Q: A lone phenylalanine sits among the acidic and aliphatic side chains of this site, on a DUF1871 domain-containing protein from Bacillales.

The target sequence is MVNKFLKDNYKKTFTIVEEIINQWDPLDLLAIDCPCDEYEFEIRQVAAAALRIDNAEELVREITEILYKAFDEDFKKSKDCLEIANKITNRLIS

The starting minibinder is SRVIREAAELGEELLEYIKRENPNGKGKLQIRLIGRAIEFLEDSEVSKAIKNFEKLKEVIEDRGDSPSPRISVARVDRILEKLRALQ

Computed backbone of the complex, before any changes:
């Protein structure tokens, strides 16, 4: 029961995060025809964080850290992370 | 096919150069772009490889980091010249 509940919630959360991150395309990688799963590793990490964290400010820090870890100084859109966290949180409570 | 293999070999050499020039785990986007471009070449997706090398050049130029972004840009331009000749 609990294991199935967490798995179903993760799948829903992953789908939401995938849609939002791919639409955002923070490094313009999908715009240059990289595969649609280019951000999958980052999406998994953000989805896991979103399952643990229930407020947007804490989620902002996690999203920012995940993208800086993946792309270092080439990630230049940290100012967007609050809006991204809010989108994710709003979709999860809908 | 031979030009594609030559471009992929130059891409592998550039990857090793960029790793040496970006110590402490930096240059991750550059490494990801080169790796993706080489994969596209292995699949004969020349247009997609060109887009990735063009983005790589942009990323290198935007950083402006020492050492020697000119050497990396020149190597990317050499690869692009070979690939564009196939288009």
């Amino acid at each position: 029961m609990v294991n199935k509940f967490l798995k179903d919630n993760y799948k829903k959360t992953f789908t939401i995060v995938e849609e939002i991150i791919n639409q955002w395309d923070p490094l313009d990688l999908l715009a240059i025809d990289c595969p649609c799963d280019e951000y999958e590793f980052e999406i998994r990490q953000v989805a896991a964080a979103a399952l643990r964290i229930d407020n947007a400010e804490e989620l902002v820090r996690e999203i920012t850290e995940i993208l800086y870890k993946a792309f270092d100084e080439d990630f230049k859109k940290s100012k967007d992370c609050l809006e991204i966290a809010n989108k994710i949180t709003n979709r999860l409570i809908s | 096919s031979r030009v594609i293999r030559e471009a992929a070999e130059l891409g592998e050499e550039l990857l090793e150069y960029i790793k040496r020039e970006n110590p402490n785990g930096k240059g991750k986007l550059q490494i990801r772009l080169i790796g993706r471009a080489i994969e596209f070449l292995e699949d004969s997706e020349v247009s997609k490889a060109i887009k990735n090398f063009e983005k790589l050049k942009e990323v290198i130029e935007d950083r402006g980091d020492s050492p020697s972004p000119r050497i990396s840009v020149a190597r990317v331009d050499r690869i692009l010249e070979k690939l564009r000749a196939l288009q």

How do they meet?

A: Binder helix 2 sets K28, L29, R32 and R36 against the target, around its F71 and E38. Helix 3 presents K51 and K55 to the target loop containing I32, while binder R63 pairs with target D72 and D74. Every structure and binding verdict here comes from computation, not from experiment.

Q: The start is our incumbent, the best design so far. How does a candidate with binder mutations R32→S and L33→F compare?

A: R32 forms salt bridges with target E38 and E42, hydrogen-bonds to the E38 backbone and rests on F71. L33 only grazes target L29 and I32. Predicted affinity falls sharply. The binder cannot be placed with confidence, and neither mutation can be blamed separately.

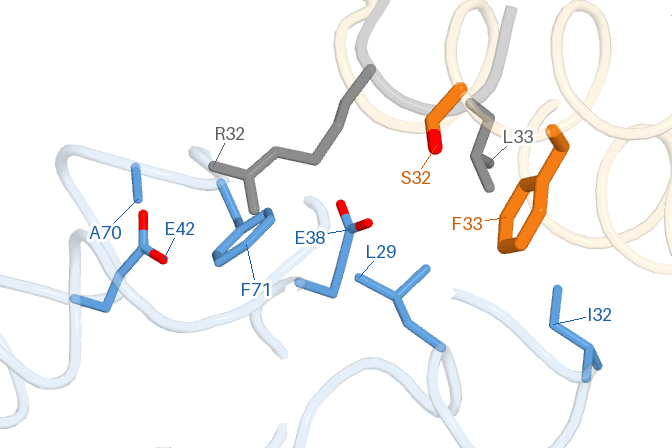
R32→S and L33→F near target E38, E42 and F71, with old side chains gray, new ones orange and target residues blue. Throughout, dashed lines are the polar contacts of just the one model drawn; the text follows the consensus of the predictions, so the two can differ.

Q: What about K55→Y?

A: K55 lies against target I32. Predicted affinity rises, making this the incumbent. Tyrosine keeps that contact and hydrogen-bonds to the target L27 backbone, while binder L33 settles against target L29. A ring tipped with a hydroxyl probably suits this mix of nonpolar surface and exposed backbone.

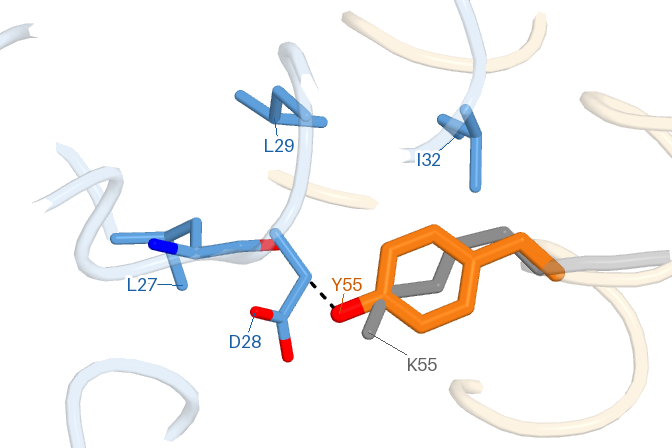
K55→Y beside target L27, D28, L29 and I32.

Q: And L33→R?

A: L33 now leans on target L29. The score is about level, so the incumbent stays. Arginine retains the contact and adds a salt bridge to target E38, perhaps redundant because binder R32 and R36 already engage that carboxylate.

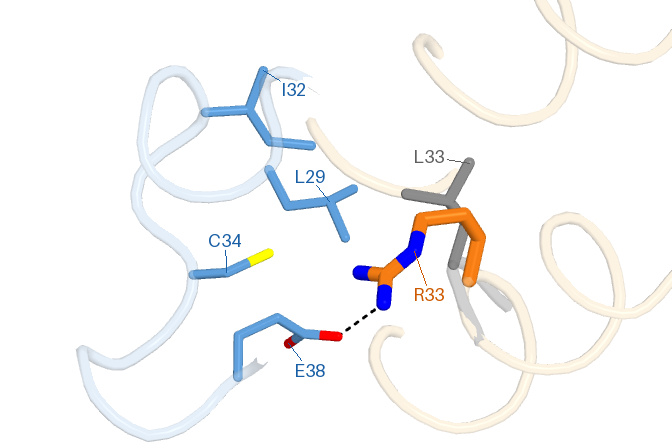
L33→R near target L29 and E38.

Q: What does reversing a charge with K51→E do?

A: K51 forms a salt bridge with target D33. The candidate is far inferior by the score. Glutamate puts a negative charge beside that aspartate, presumably turning attraction into repulsion, and binder L33 loses its packing against target L29.

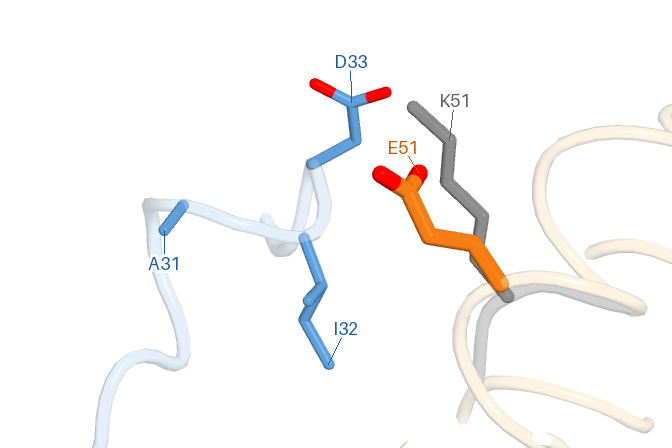
K51→E beside target A31, I32 and D33.

Q: How does D62→P fare?

A: D62, in helix 3, just brushes target K76. Predicted affinity decreases. Proline finds no lasting contact, and binder K28 and R63 lose their links to target D72. Lacking a backbone amide hydrogen, proline may distort the helix and shift the adjoining loop.

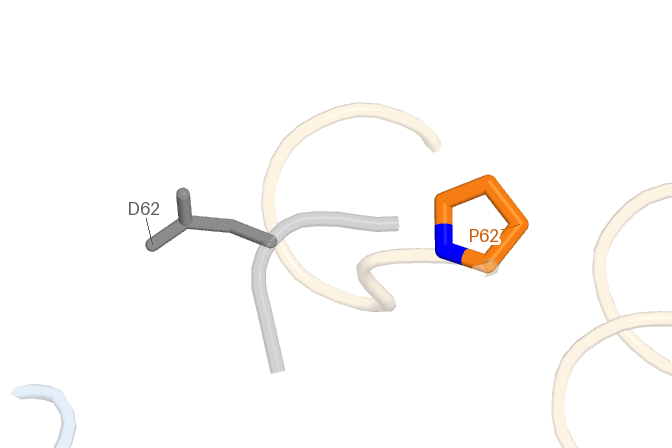
D62→P, with the old binder laid onto the new pose and no target residue close enough to draw.

Q: What happens with N52→R?

A: N52 sits at the fringe of target I32 and C34. By the model, this candidate is less likely to bind. Arginine lies along target I32, D33 and C34, hydrogen-bonding to the I32 and D33 backbone. However, binder L33 loses its packing on target L29, and R63 its salt bridge to target D72, so accommodating the long side chain may cost more than it gains.

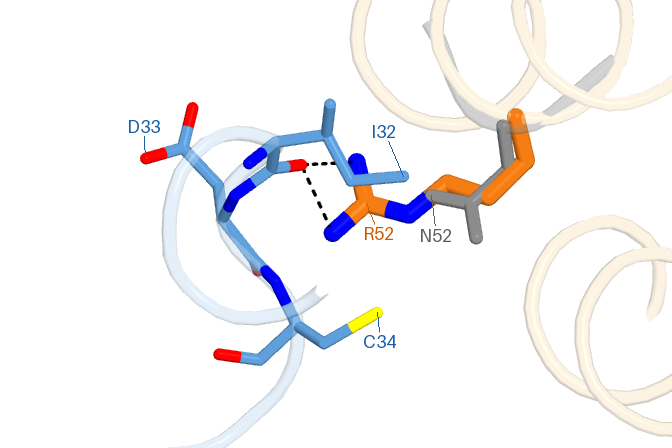
N52→R alongside target I32, D33 and C34.

Q: Suppose K26→Y comes with R32→Y?

A: K26 skims target D72, while R32 engages target E38, E42 and F71. Predicted affinity falls steeply, and no reliable pose emerges. Losing arginine's charge is a plausible cause, though the pairing leaves that uncertain.

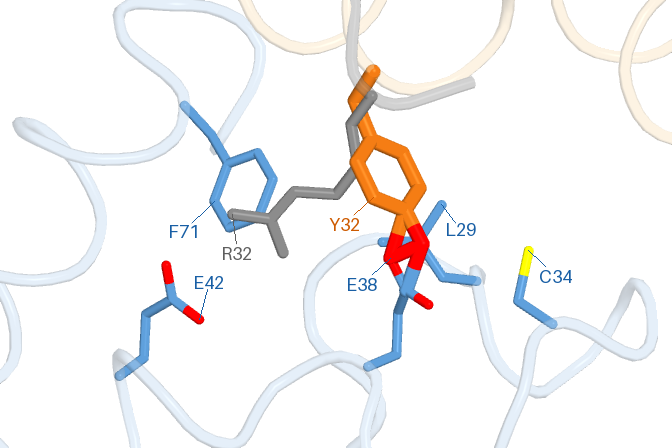
R32→Y near target E38, E42 and F71.

Q: And S72→A, in helix 4?

A: S72 has no stable contact with the target. Predicted affinity is essentially unchanged, and serine stays. Alanine finds no partner either, as might be expected away from the interface.

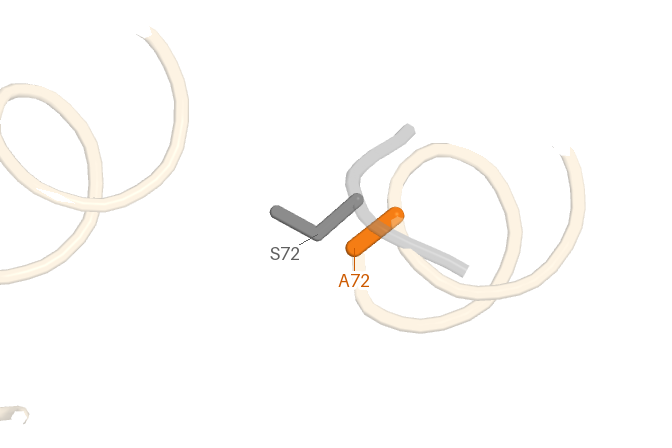
S72→A, with no target residue near enough to show.

Q: What if R32→Y is paired with R36→I?

A: R32 pairs with target E38 and E42, and R36 also pairs with E38 while resting on target P35. The model makes this candidate much less likely to bind. Its placement is too uncertain to read contacts from, but removing both positive charges probably leaves the acidic patch poorly matched.

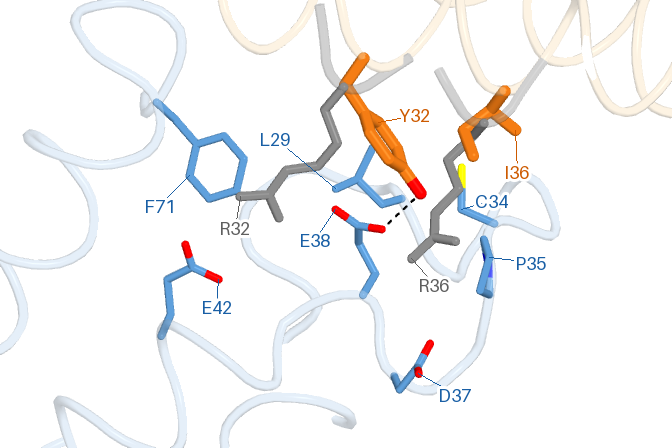
R32→Y and R36→I near target P35, E38, E42 and F71.

Q: How about K28→M?

A: K28 hydrogen-bonds to the target K69 backbone, lies against A70 and bonds to D72 through its own backbone. The score hardly moves, and the incumbent stands. Methionine only grazes target A70 and D72, suggesting that lysine's contacts bring little net benefit.

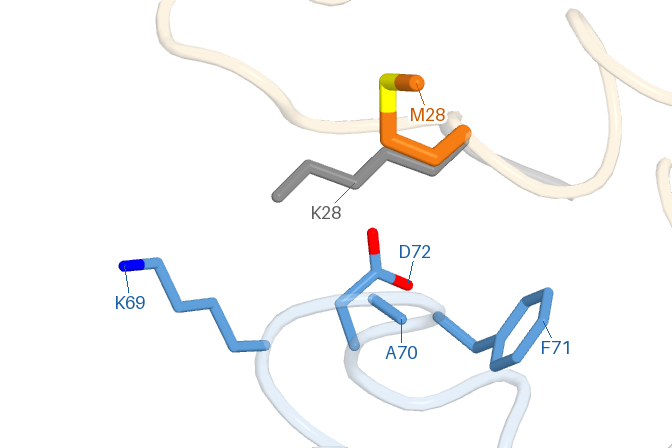
K28→M beside target K69, A70, F71 and D72.

Q: What comes of E61→K?

A: E61, in helix 3, has no regular target partner. Predicted affinity increases, and the mutation is carried forward. Lysine has no partner either, so contacts do not explain the gain. A more positive binder might suit this acidic target at longer range.

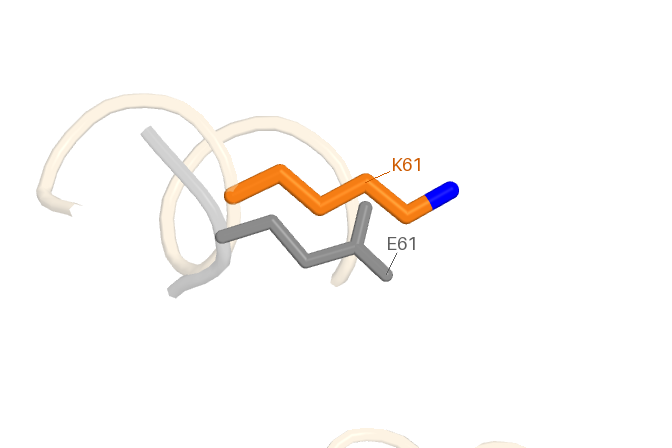
E61→K, with no target residue within drawing distance.

Q: How do N24→D and N52→I do together?

A: N24, in a loop, makes no persistent target contact, and N52 lightly touches target I32 and C34. The candidate is superior by the score and becomes the incumbent. D24 and I52 engage the target no more than their predecessors, but binder F40 now rests on target P35. A subtle repositioning may be responsible, and neither mutation can take the credit alone.

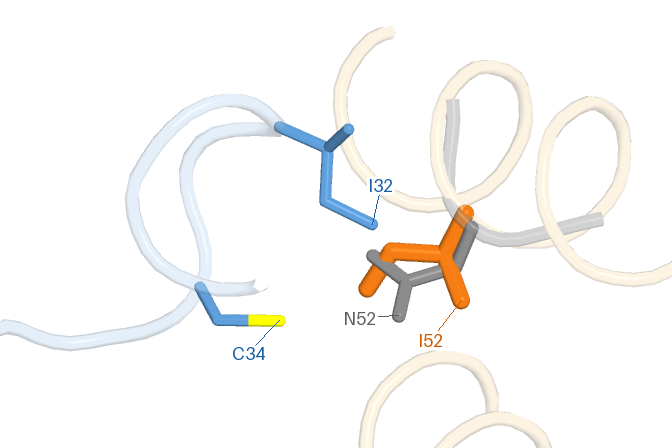
N52→I near target I32 and C34.

Q: And F40→Y?

A: F40 has that contact with target P35. Predicted affinity rises, so tyrosine joins the incumbent. It stays on the proline and hydrogen-bonds to the target D33 backbone, while binder I52 closes against target C34. The hydroxyl seems to add a polar attachment without sacrificing ring packing.

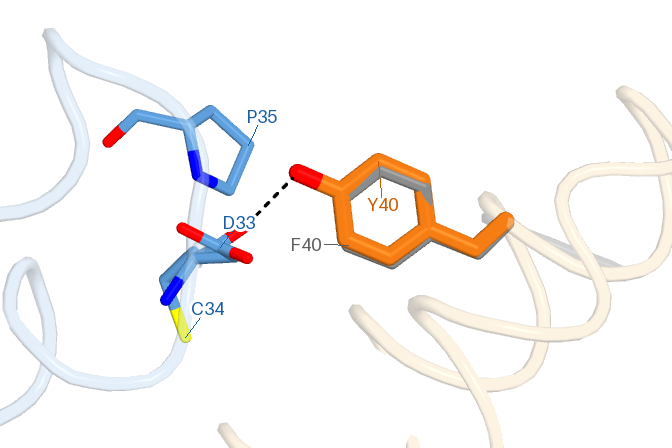
F40→Y beside target D33, C34 and P35.

Q: What does I52→W give?

A: I52 now sits against target C34. There is a large decrease in predicted affinity. Tryptophan reaches target L29, I32 and C34, but packing is lost between binder R36 and target E38, and between binder Y40 and target P35. As with arginine here, bulk probably disturbs the fit elsewhere.

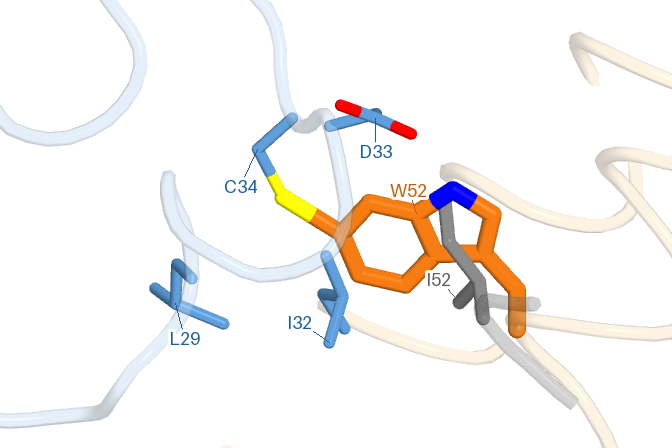
I52→W among target L29, I32, D33 and C34.

Q: What about R32→K on its own?

A: R32 lies against target E38 and F71, bonds to the E38 backbone and pairs with E38 and E42. The candidate is inferior by the score. Lysine preserves the packing and the E38 salt bridge, but loses E42 and the backbone bond. Its amine apparently cannot span the partners that arginine's broad guanidinium group reaches.

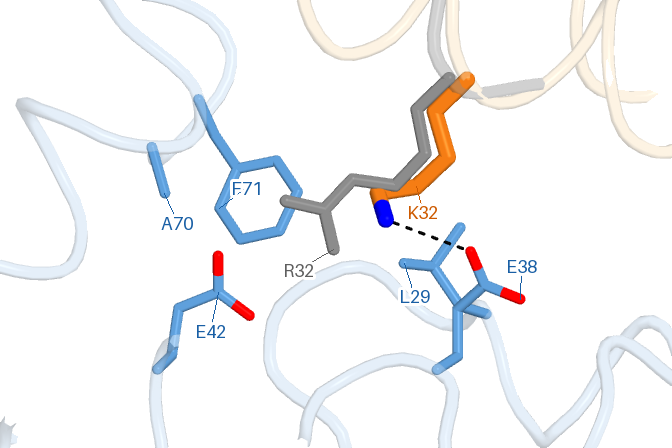
R32→K near target E38, E42 and F71.

Q: How does G27→R combine with K51→I?

A: G27 brushes target D72, while K51 lies along target I32 and D33 and pairs with the aspartate. Predicted affinity falls. R27 remains marginal, and I51 keeps only the I32 contact. Binder K28 also loses its bond to target D72, and I52 its packing on target C34. The missing salt bridge is a likely cause, consistent with K51→E, though replacing the flexible glycine could contribute.

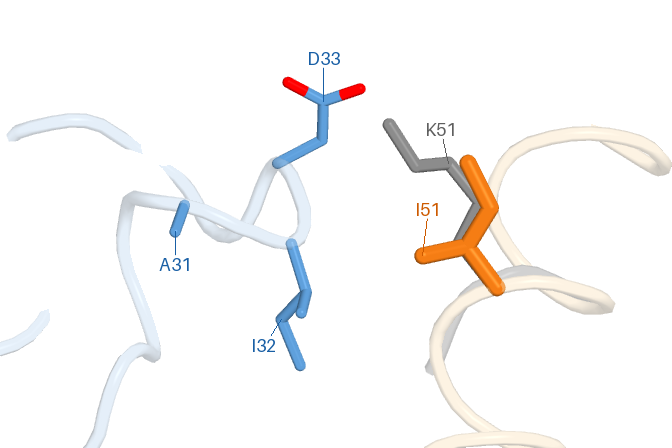
K51→I beside target A31, I32 and D33.

Q: And R32→H?

A: The incumbent's arginine spans target E38, E42 and F71. By the model, binding becomes far less likely. Histidine touches and hydrogen-bonds to E38, but the salt bridges and F71 contact disappear, while binder R63 gains packing against target D74. Histidine is probably too short and too seldom charged for this position.

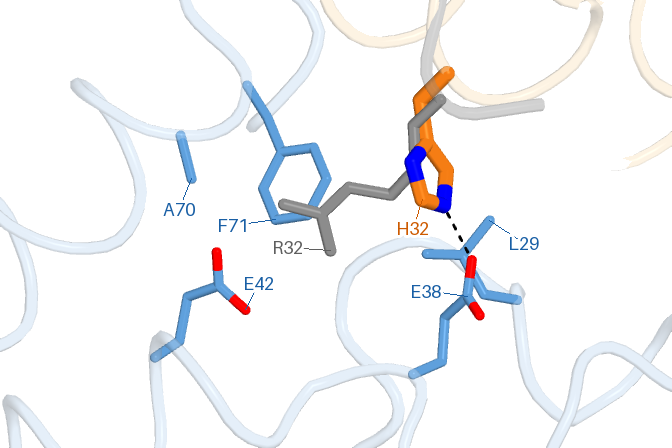
R32→H near target E38, E42 and F71.

Q: What follows from Y55→G?

A: Y55 bonds to the target L27 backbone and covers target D28 and I32. Predicted affinity decreases. Glycine scarcely reaches I32, and new packing by binder K28 on target D72 and binder L33 on target L29 apparently cannot replace the tyrosine.

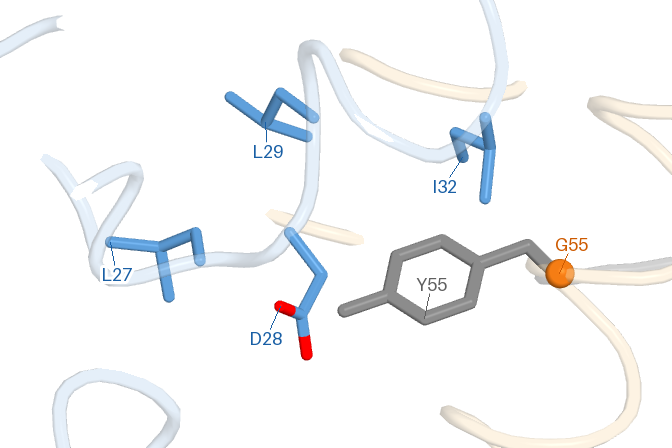
Y55→G beside target L27, D28 and I32.

Q: How about G27→H with R63→Y?

A: G27 grazes target D72, and R63 now forms salt bridges with target E73 and D74. Predicted affinity stays about the same, so neither mutation is kept. H27 remains peripheral, while Y63 rests against D74 and hydrogen-bonds to it, perhaps offsetting the lost charge pairing.

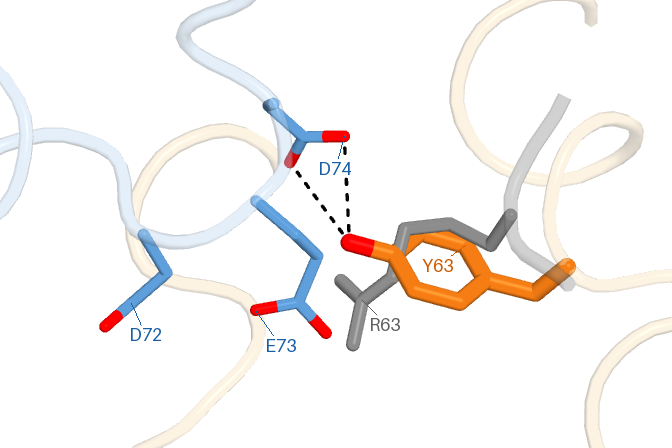
R63→Y near target D72, E73 and D74.

Q: Which design is best overall?

A: It is the incumbent carrying N24→D, F40→Y, N52→I, K55→Y and E61→K, which is far superior to the start by the score and has a confidently predicted interface.

Its sequence is SRVIREAAELGEELLEYIKRENPDGKGKLQIRLIGRAIEYLEDSEVSKAIKIFEYLKEVIKDRGDSPSPRISVARVDRILEKLRALQ

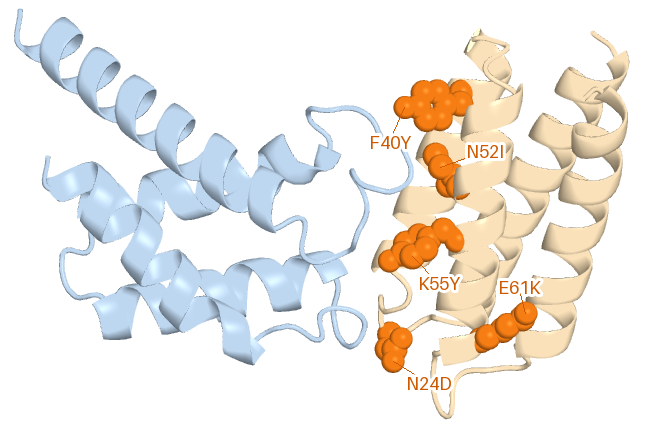
The whole final complex, with the target pale blue, the binder pale orange and side chains that differ from the start as orange spheres.

Q: What does this target want from a binder?

A: The predictions favor well-placed positive charges, especially arginine at binder position 32, spanning target E38 and E42 beside F71, and lysine at 51, facing target D33. Binder R36 and L29 complete this surface, though neither is varied alone. Tyrosines are favored at 40 and 55, where they combine ring packing with hydrogen bonds to the backbone of the target loop. Isoleucine fits at 52, though its gain is shared with N24→D, and lysine is favored over glutamate at 61 without any steady contact. Binder positions 28, 33, 63 and 72 appear more tolerant.

The predictions argue against replacing R32, even with lysine, and against an acid at 51, glycine at 55 or proline at 62. They also disfavor bulky side chains at 52, where extra local contacts come with losses elsewhere in the interface.